# What a nanobody needs on a helical, charged patch: a lecture in rounds

The target is a DUF1801 domain-containing protein from Flavobacteriaceae, and its sequence is: MKTIDGYIDEASEVTIPIISHLRVLIHKASPEITENIKWNSPSFELDGKIICSIMAFKKHVNFMFSHGKQFRDNPNLLVNIGEKFNMKGIKQITKISDLPDDKILIKYIQEAVRFSKGY

The binder is a nanobody, numbered here sequentially along its chain, and it starts as: QVQLQESGGGLVQAGGSLRLSCAASGSVSSMLAVGWYRQAPGKQRELLASILQYGITLYADSVKDRFTISRDNAKNTVYLQINSLKPEDTAVYYCNSLVLLESGGSAEYWGQGTQVTVSS

The two are predicted to dock like this:
């Protein structure tokens, strides 16, 4: 598969809603983000740099940022976290409610974009 | 350029039904998410229903059992079936979509709205 649509076509019924939700939030966070497939996984990129990625397994999804440095340099971005959230991303997502609130997640993605531009 | 066009509104008797359509035209790769909203005179715009590209739906409690959202990806069109209409459903109905552009980015668009008027 060479597209995120192709990736979702092969994904499990459990993970399709999670992948679709994250995809929407990523584009809401930055309209300039483009889609790619790298290492057999959805890659969300800006100016050739990976911002974040989605890795879907049979029963869960991992949502990962390319670098955790934005969280280490800005620890206030880690407010309102669940047990599954860490500086690298959110692991073991089995349902939408495992994610932070949409506005919080959009803020995390926007900070990753800001960091990639050197701000 | 992308445009969203609503259609299917009109005047209907209480208890009746309408099917609203939201069609995207222009340089559209896909509609990632579509929401249907309404705004009655003097009120704020409210979200009624939304649908993601792969059929995940959400409904406001006020319309949950009367409205059904669906999509036809081949036509870049989303539908809202609105049943058992009441005079309080009278409003302008708008669609909103997050669109993947053929140029590779994304953008949010609003339609112009379609009037629904429910007489008692």
């Amino acid at each position: 598969m060479k597209t995120i649509d192709g990736y979702i076509d092969e994904a499990s019924e459990v993970t399709i809603p999670i992948i679709s939700h994250l995809r929407v939030l990523i584009h809401k966070a930055s309209p300039e983000i483009t889609e790619n497939i790298k290492w057999n996984s959805p890659s969300f990129e800006l100016d050739g740099k990976i911002i974040c990625s989605i890795m879907a397994f049979k029963k869960h999804v991992n949502f990962m940022f390319s670098h955790g440095k934005q969280f280490r340099d800005n620890p206030n971005l880690l407010v309102n976290i669940g047990e599954k959230f860490n500086m690298k991303g959110i692991k073991q997502i089995t349902k939408i409610s495992d994610l932070p609130d949409d506005k919080i997640l959009i803020k995390y993605i926007q900070e990753a974009v800001r960091f990639s531009k050197g701000y | 350029q992308v445009q969203l066009q609503e259609s299917g509104g009109g005047l209907v008797q209480a208890g009746g039904s309408l099917r609203l359509s939201c069609a995207a035209s222009g340089s559209v790769s896909s509609m990632l998410a579509v929401g249907w909203y309404r705004q009655a005179p003097g009120k704020q715009r409210e979200l009624l229903a939304s649908i993601l590209q792969y059929g995940i739906t959400l409904y406001a409690d006020s319309v949950k059992d009367r409205f059904t959202i669906s999509r036809d990806n081949a036509k870049n069109t989303v539908y809202l079936q609105i049943n058992s209409l009441k005079p309080e459903d009278t409003a302008v109905y708008y669609c909103n979509s997050l669109v993947l552009l053929e140029s590779g980015g994304s953008a949010e668009y609003w339609g112009q709205g379609t009037q629904v008027t429910v007489s008692s």

Where do the two meet? On the target, the site is mostly helical: D5, I8 and D9, then I16, P17, S20, H21, R23, V24, H27 and K28, with I96 further along. The loop residues P31 and I33 and the strand residues T34 and E35 complete it. Greasy patches sit among acids, an arginine and histidines.

The starting binder reaches this surface with all three of its loops. From CDR1, L32 lies against R23 and H27, and A33 against V24. From CDR2, L52 meets S20, Q53 hydrogen-bonds to D5 and R23, Y54 hydrogen-bonds to D5 and rests on I8 and I16, and I56 covers P17. From CDR3, L98 touches V24, L100 sits on H27 and E35, and S106 engages H27 and P31.

Structures and verdicts alike are computed: whether a replacement helps, hurts or leaves binding unchanged was never measured. Each round starts from the best design so far.

## Round 1: Y54R

What happens when the binder's Y54 becomes arginine? The tyrosine hydrogen-bonds to the target's D5 and packs against I8 and I16. The replacement removes an aromatic ring and brings a positive charge.

Computed binding stays about level, so Y54 remains in the best design so far. In the model, R54 keeps its contact with I8 and I16, and trades the hydrogen bond to D5 for a salt bridge with D9. Perhaps one polar partnership roughly pays for the other.

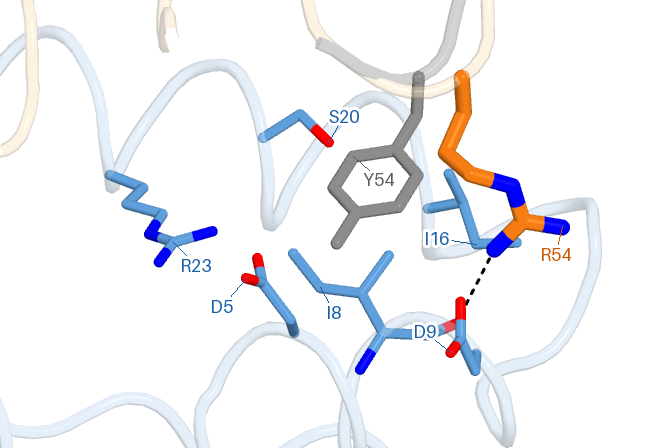
Close-up of Y54R, with the old side chain gray, the new one orange and the target's D5, I8, D9, I16, S20 and R23 in blue. Only one of the repeated predictions is pictured each time, with dashes for its possible hydrogen bonds; some don't hold up in repeat predictions, and the text doesn't count them.

## Round 2: L100I

Leucine and isoleucine have the same atoms, arranged differently. Does that matter at position 100 in CDR3, where the binder's L100 packs on the target's H27 and E35?

It does, by this prediction: L100I is a poorer predicted binder, and L100 stays. The new complex is not placed with confidence, so we cannot read off what I100 touches. Size and greasiness barely change, which leaves the different branching as the likely culprit.

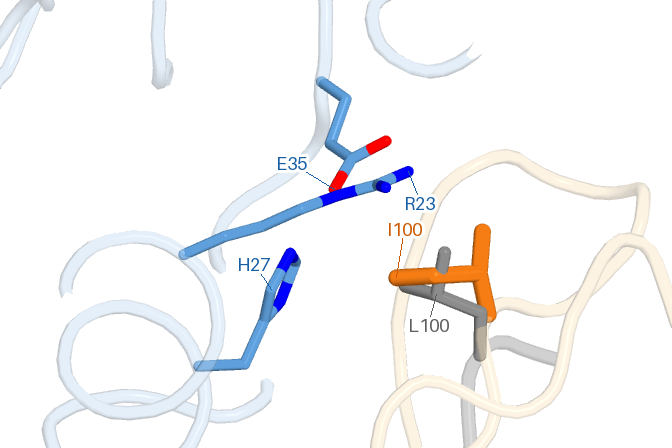
Close-up of L100I beside the target's R23, H27 and E35.

## Round 3: L32F and Y54L

Now two replacements come together. In CDR1, L32, which packs on the target's R23 and H27, becomes phenylalanine. In CDR2, Y54, with its hydrogen bond to D5 and its packing on I8 and I16, becomes leucine. Can the binder afford both?

The pair is predicted to bind worse, and neither replacement is kept. Neither new side chain has a reliably modelled position. Leucine cannot make a side-chain hydrogen bond, so losing the link to D5 may contribute, but the round cannot divide the blame.

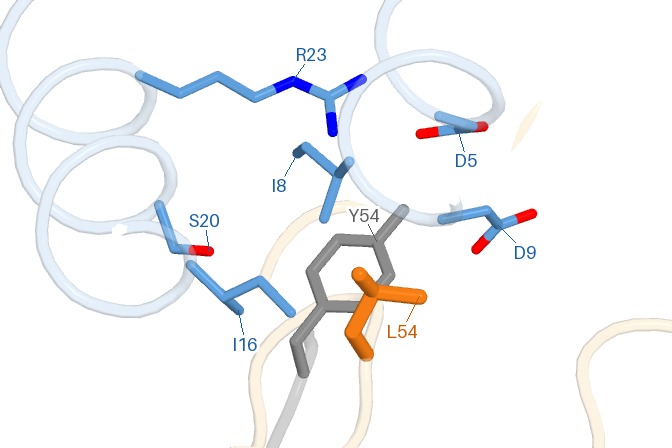
Close-up of Y54L with the target's D5, I8, D9, I16, S20 and R23.

## Round 4: S106Y

How much room is there around S106? This small CDR3 residue hydrogen-bonds to the target's H27 and packs on it, while its backbone pairs with the backbone of P31. The replacement puts a large aromatic ring there.

S106Y is predicted to destabilize the complex, and the serine stays. The model gives no trustworthy placement for Y106. Tyrosine can still hydrogen-bond, so its bulk is the likelier problem.

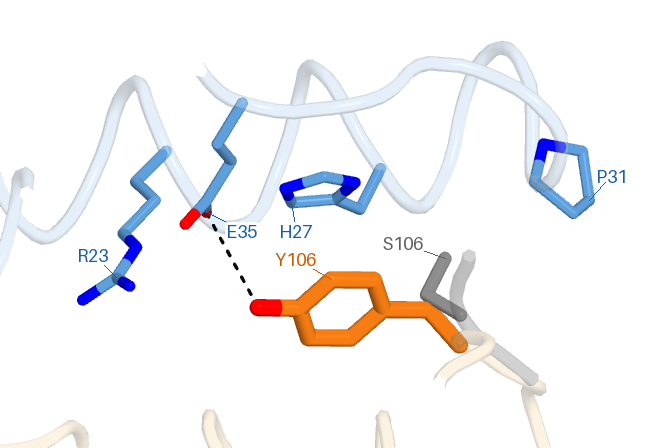
Close-up of S106Y with the target's R23, H27, P31 and E35.

## Round 5: I56S

At position 56 in CDR2, I56 packs on the target's P17. What if that greasy side chain gives way to a small, polar serine?

Computed binding goes down, and I56 is retained. The contacts of S56 cannot be stated with any confidence. Still, serine offers far less nonpolar surface to a proline, which probably accounts for the loss.

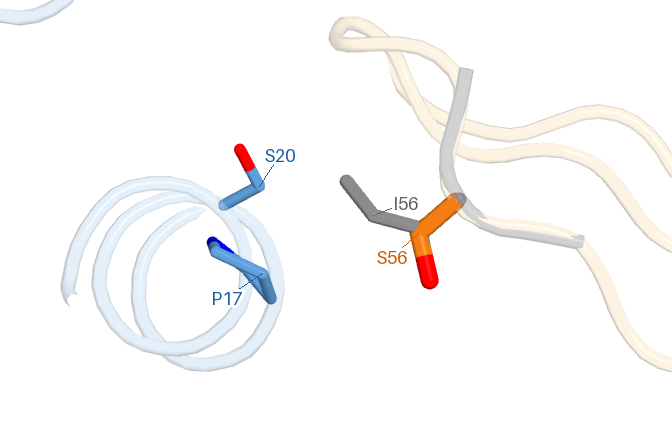
Close-up of I56S, laid onto the earlier design's pose, with the target's P17 and S20.

## Round 6: Q53L

Q53 is a polar residue between two charged ones: it hydrogen-bonds to both D5 and R23 of the target. Would leucine, similar in size but greasy, do as well?

No: Q53L is a poorer predicted binder, and the glutamine stays. The prediction does not settle on a dependable arrangement for L53. What is certain is that leucine's side chain cannot hydrogen-bond, so D5 and R23 presumably lose a partner.

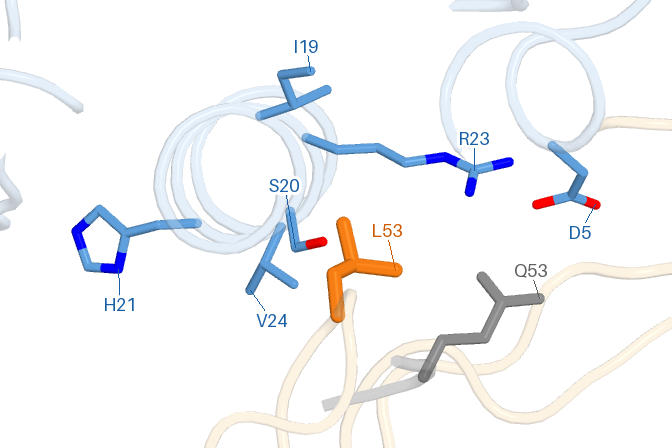
Close-up of Q53L, laid onto the earlier design's pose, with the target's D5, I19, S20, H21, R23 and V24.

## Round 7: L100F

Back to L100, which rests on the target's H27 and E35. Isoleucine has been tried there; what about phenylalanine, which is larger and aromatic?

This replacement too is predicted to bind worse, so leucine holds its place. Again the modelled interface is too uncertain to describe F100's contacts. An aromatic ring might suit a histidine, yet the extra bulk may not fit here.

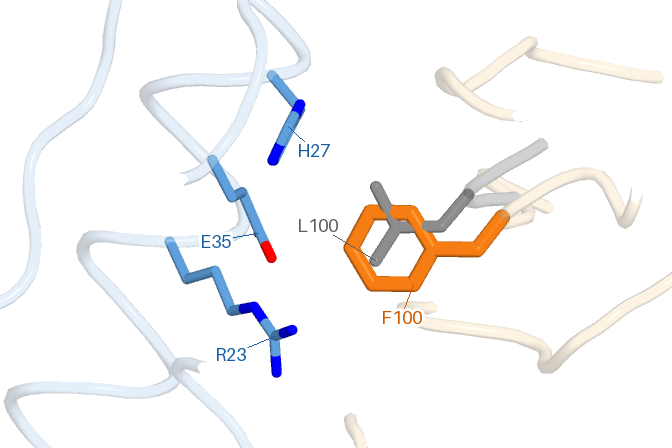
Close-up of L100F with the target's R23, H27 and E35.

## Round 8: L100T and S106N

Two CDR3 residues change at once. L100, on H27 and E35, becomes the smaller and more polar threonine. S106, which hydrogen-bonds to H27 and pairs through its backbone with P31, becomes asparagine, polar but larger. Does the loop tolerate it?

The double replacement is a poorer predicted binder, and both original residues remain. No firm contacts can be assigned to T100 or N106. Threonine offers less greasy surface and asparagine takes more room; either could hurt, and the round does not separate them.

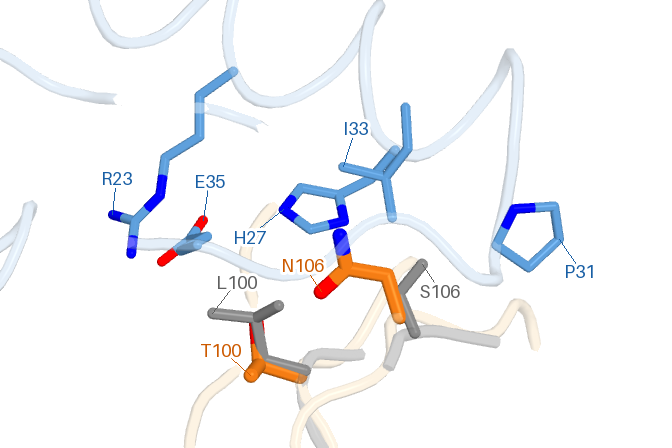
Close-up of S106N and L100T, laid onto the earlier design's pose, with the target's R23, H27, P31, I33 and E35.

## Round 9: L32F and L98Y

Here two leucines become aromatic. L32 packs on the target's R23 and H27, and L98 packs on V24. Can larger rings cover the same ground?

Computed binding drops a long way, and both leucines stay. The model offers no secure position for either ring. Added bulk at neighbouring parts of the site is a plausible cause, though the share belonging to each replacement is unknown.

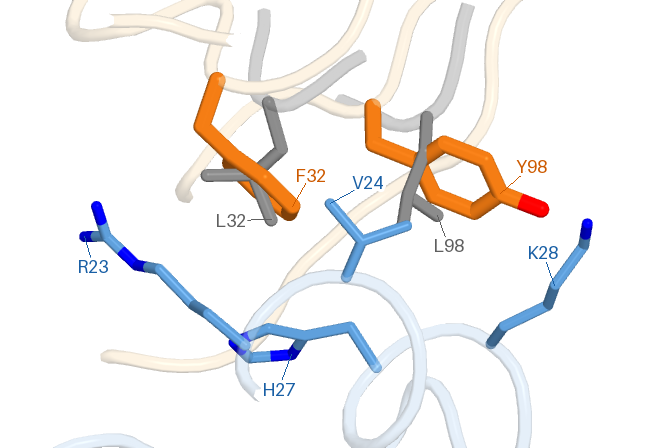
Close-up of L32F and L98Y with the target's R23, V24, H27 and K28.

## Round 10: A33S

A33 in CDR1 is a tiny side chain packed on the target's V24. What does adding a single hydroxyl do?

A33S is a better predicted binder, and S33 is carried forward. The contact with V24 survives, with no new partner for the hydroxyl. Serine is small enough to fit where alanine did, but the contacts do not explain the gain.

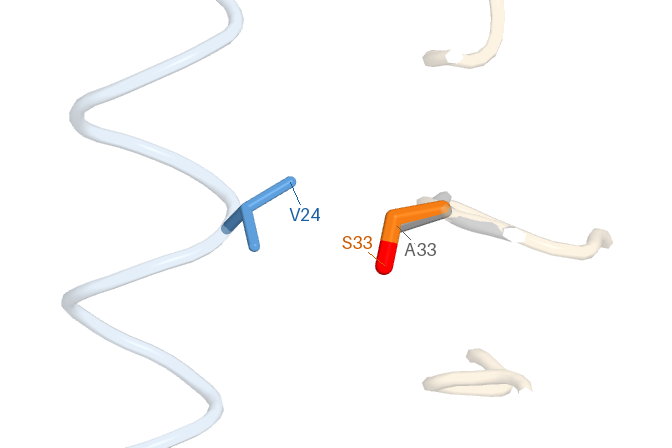
Close-up of A33S with the target's V24.

## Round 11: Y54R and I56V

Y54R returns, now with a companion. In the current model, Y54 hydrogen-bonds to the target's D5 and packs on I8, while I56 packs on P17. The replacements are arginine at 54 and the slightly smaller valine at 56. What does the pair do?

Together they are predicted to stabilize the complex, and both join the best design so far. R54 forms a salt bridge with D9 and packs on I16; V56 keeps P17 covered. L98 loses a contact with H27, evidently a tolerable price. Opposite charges at 54 and D9 probably help, but Y54R alone was neutral in an earlier background and I56V was never tried alone, so the credit stays with the pair.

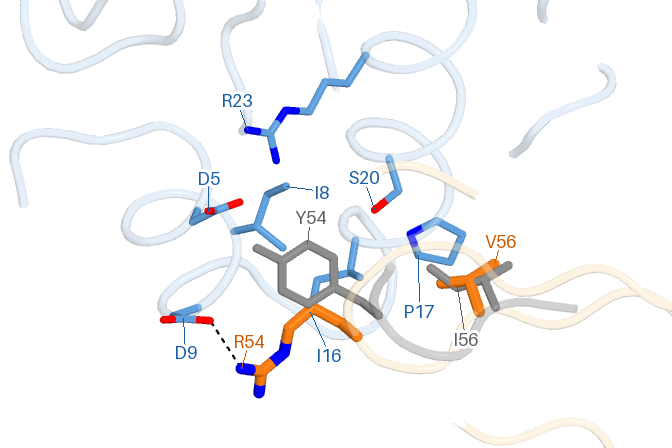
Close-up of Y54R and I56V with the target's D5, I8, D9, I16, P17, S20 and R23.

## Round 12: E102D

E102 in CDR3 has no steady contact with the target. If it is replaced by aspartate, which has the same charge on a shorter side chain, should anything change?

Computed binding goes up, and D102 is carried forward. Yet D102 has no steady target contact either. The contacts give no reason for the improvement; an effect on the loop itself is possible but not shown.

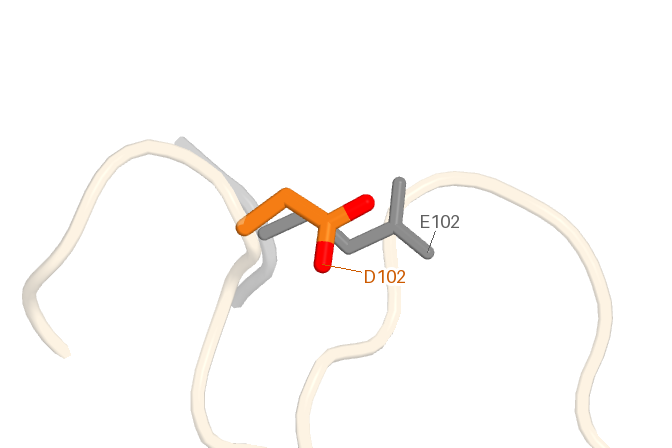
Close-up of E102D, where no target residue is close enough to be drawn.

## Round 13: G105S

G105, next to S106, only grazes the target's P31, I33 and T34. Does a small side chain here find something to hold?

The replacement is predicted to make no real difference, and the glycine stays. S105 brushes the same residues and E32 besides, all lightly. Such glancing contact would be expected to count for little.

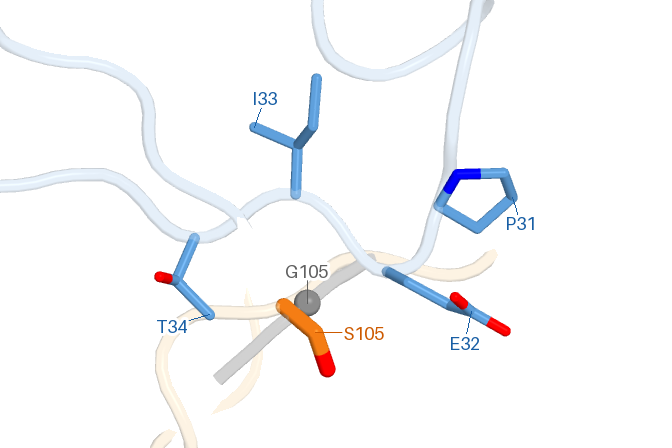
Close-up of G105S with the target's P31, E32, I33 and T34.

## Round 14: S29N

At the edge of the site, S29 in CDR1 has a fleeting contact with the target's D5. Would the larger, still polar asparagine strengthen it?

S29N is predicted to bind worse, and S29 stays. N29 has no lasting contact with the target, although S33 now packs on V24. Losing a faint touch on D5 hardly seems enough to explain the result, so the cause remains open.

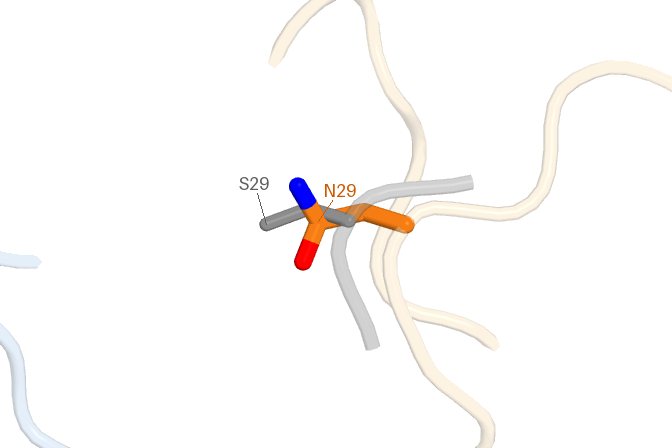
Close-up of S29N, where no target residue is close enough to be drawn.

## Round 15: V56M

V56, acquired in round 11, packs on the target's I16 and P17. Methionine is also greasy, but longer and more flexible. Is greasiness all that counts?

Apparently not: V56M is a much poorer predicted binder, and valine remains. M56 still packs on P17 but no longer on I16. A compact side chain probably suits this spot better than a long, flexible one.

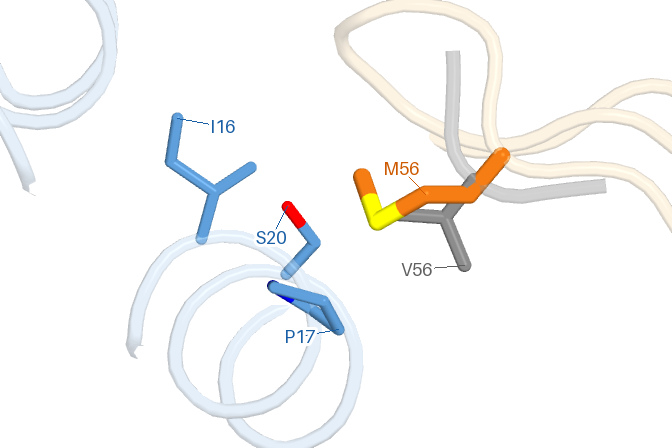
Close-up of V56M with the target's I16, P17 and S20.

## Round 16: L32Q

L32 packs on the target's R23 and H27, both of which can also hydrogen-bond. Might a polar glutamine serve them better?

The prediction is a large loss, and L32 stays. Where Q32 would sit is not clear from the model. Since this replacement stands alone, the result points to position 32 itself, where a greasy side chain seems to be worth more than a polar one.

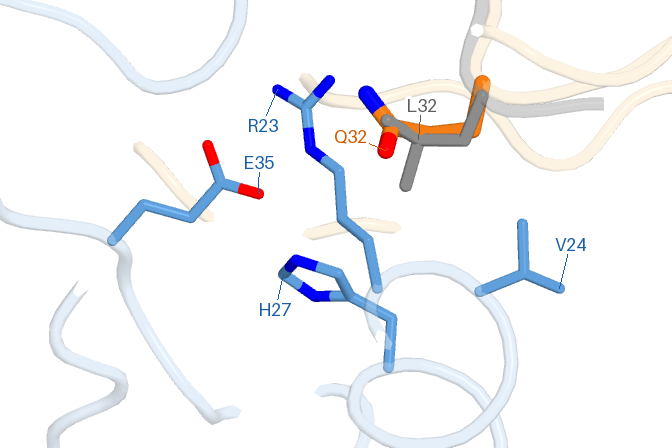
Close-up of L32Q, laid onto the earlier design's pose, with the target's R23, V24, H27 and E35.

## Round 17: L52V

L52 in CDR2 packs on the target's S20. Valine is just as greasy in kind but shorter. Is the difference felt?

L52V is a poorer predicted binder, and leucine is kept. Oddly, V52 still meets S20 and adds V24, and S33 packs on V24 as well. The listed contacts therefore do not explain the loss; valine's smaller size may leave the surface less well filled.

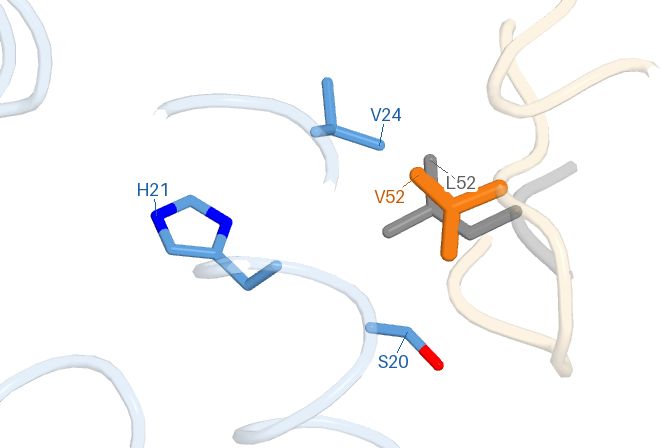
Close-up of L52V with the target's S20, H21 and V24.

## Round 18: V99T

V99 lies in CDR3 between two residues that touch the target, but makes no steady contact itself. What follows if it becomes threonine, similar in shape but more polar?

The complex is predicted to be more stable, and T99 is carried forward. T99 touches nothing on the target, but its surroundings change: L52 and L58 now pack on H21, and L98 on H27. The replacement may act indirectly, by letting these leucines settle better.

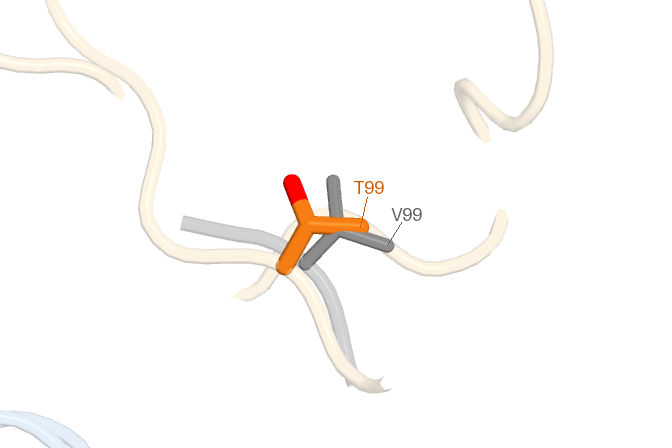
Close-up of V99T, where no target residue is close enough to be drawn.

## The design that emerges

The best design overall carries A33S, Y54R, I56V, V99T and E102D, and is predicted to bind far better than the start: QVQLQESGGGLVQAGGSLRLSCAASGSVSSMLSVGWYRQAPGKQRELLASILQRGVTLYADSVKDRFTISRDNAKNTVYLQINSLKPEDTAVYYCNSLTLLDSGGSAEYWGQGTQVTVSS

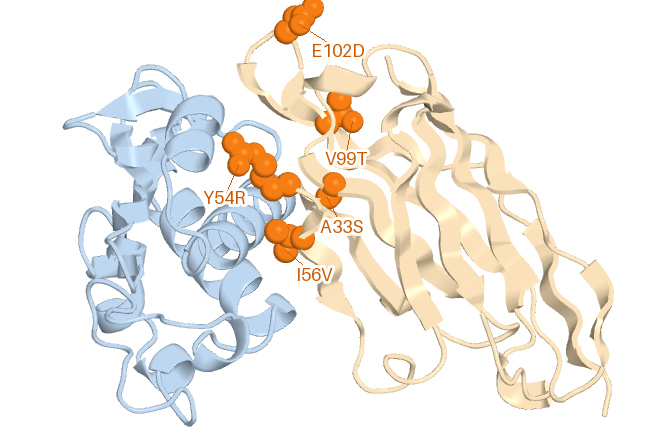
The whole final complex, with the target pale blue, the binder pale orange and the side chains that differ from the start as orange spheres.

## What this target wants from a binder

The predictions favor a greasy core with polar contacts around it. Leucines at 32, 52, 98 and 100 carry much of that core, lying on R23, S20, H21, V24, H27 and E35. Position 100 does poorly with isoleucine or phenylalanine, and position 52 with valine, so shape matters as well as greasiness. At 32, glutamine is clearly unfavorable; phenylalanine appears only in losing pairs, as does tyrosine at 98, so the evidence against those is weaker.

Position 56 favors a compact, greasy side chain over P17: serine and methionine both fare worse, while valine succeeds alongside R54. Position 53 wants a side chain that can hydrogen-bond to D5 and R23, as glutamine does. Position 54 accepts tyrosine or arginine, and arginine can pair with the acidic D9. Position 106 favors small serine, next to H27 and P31, over bulky tyrosine.

Finally, residues that barely meet the target, or miss it, can still matter. Small changes at 33, 99 and 102 are predicted to help and one at 29 to hurt, mostly for reasons the contacts do not reveal. Best avoided, then, are polar swaps in the greasy core, added bulk where the fit is close, and the assumption that a similar side chain will behave the same.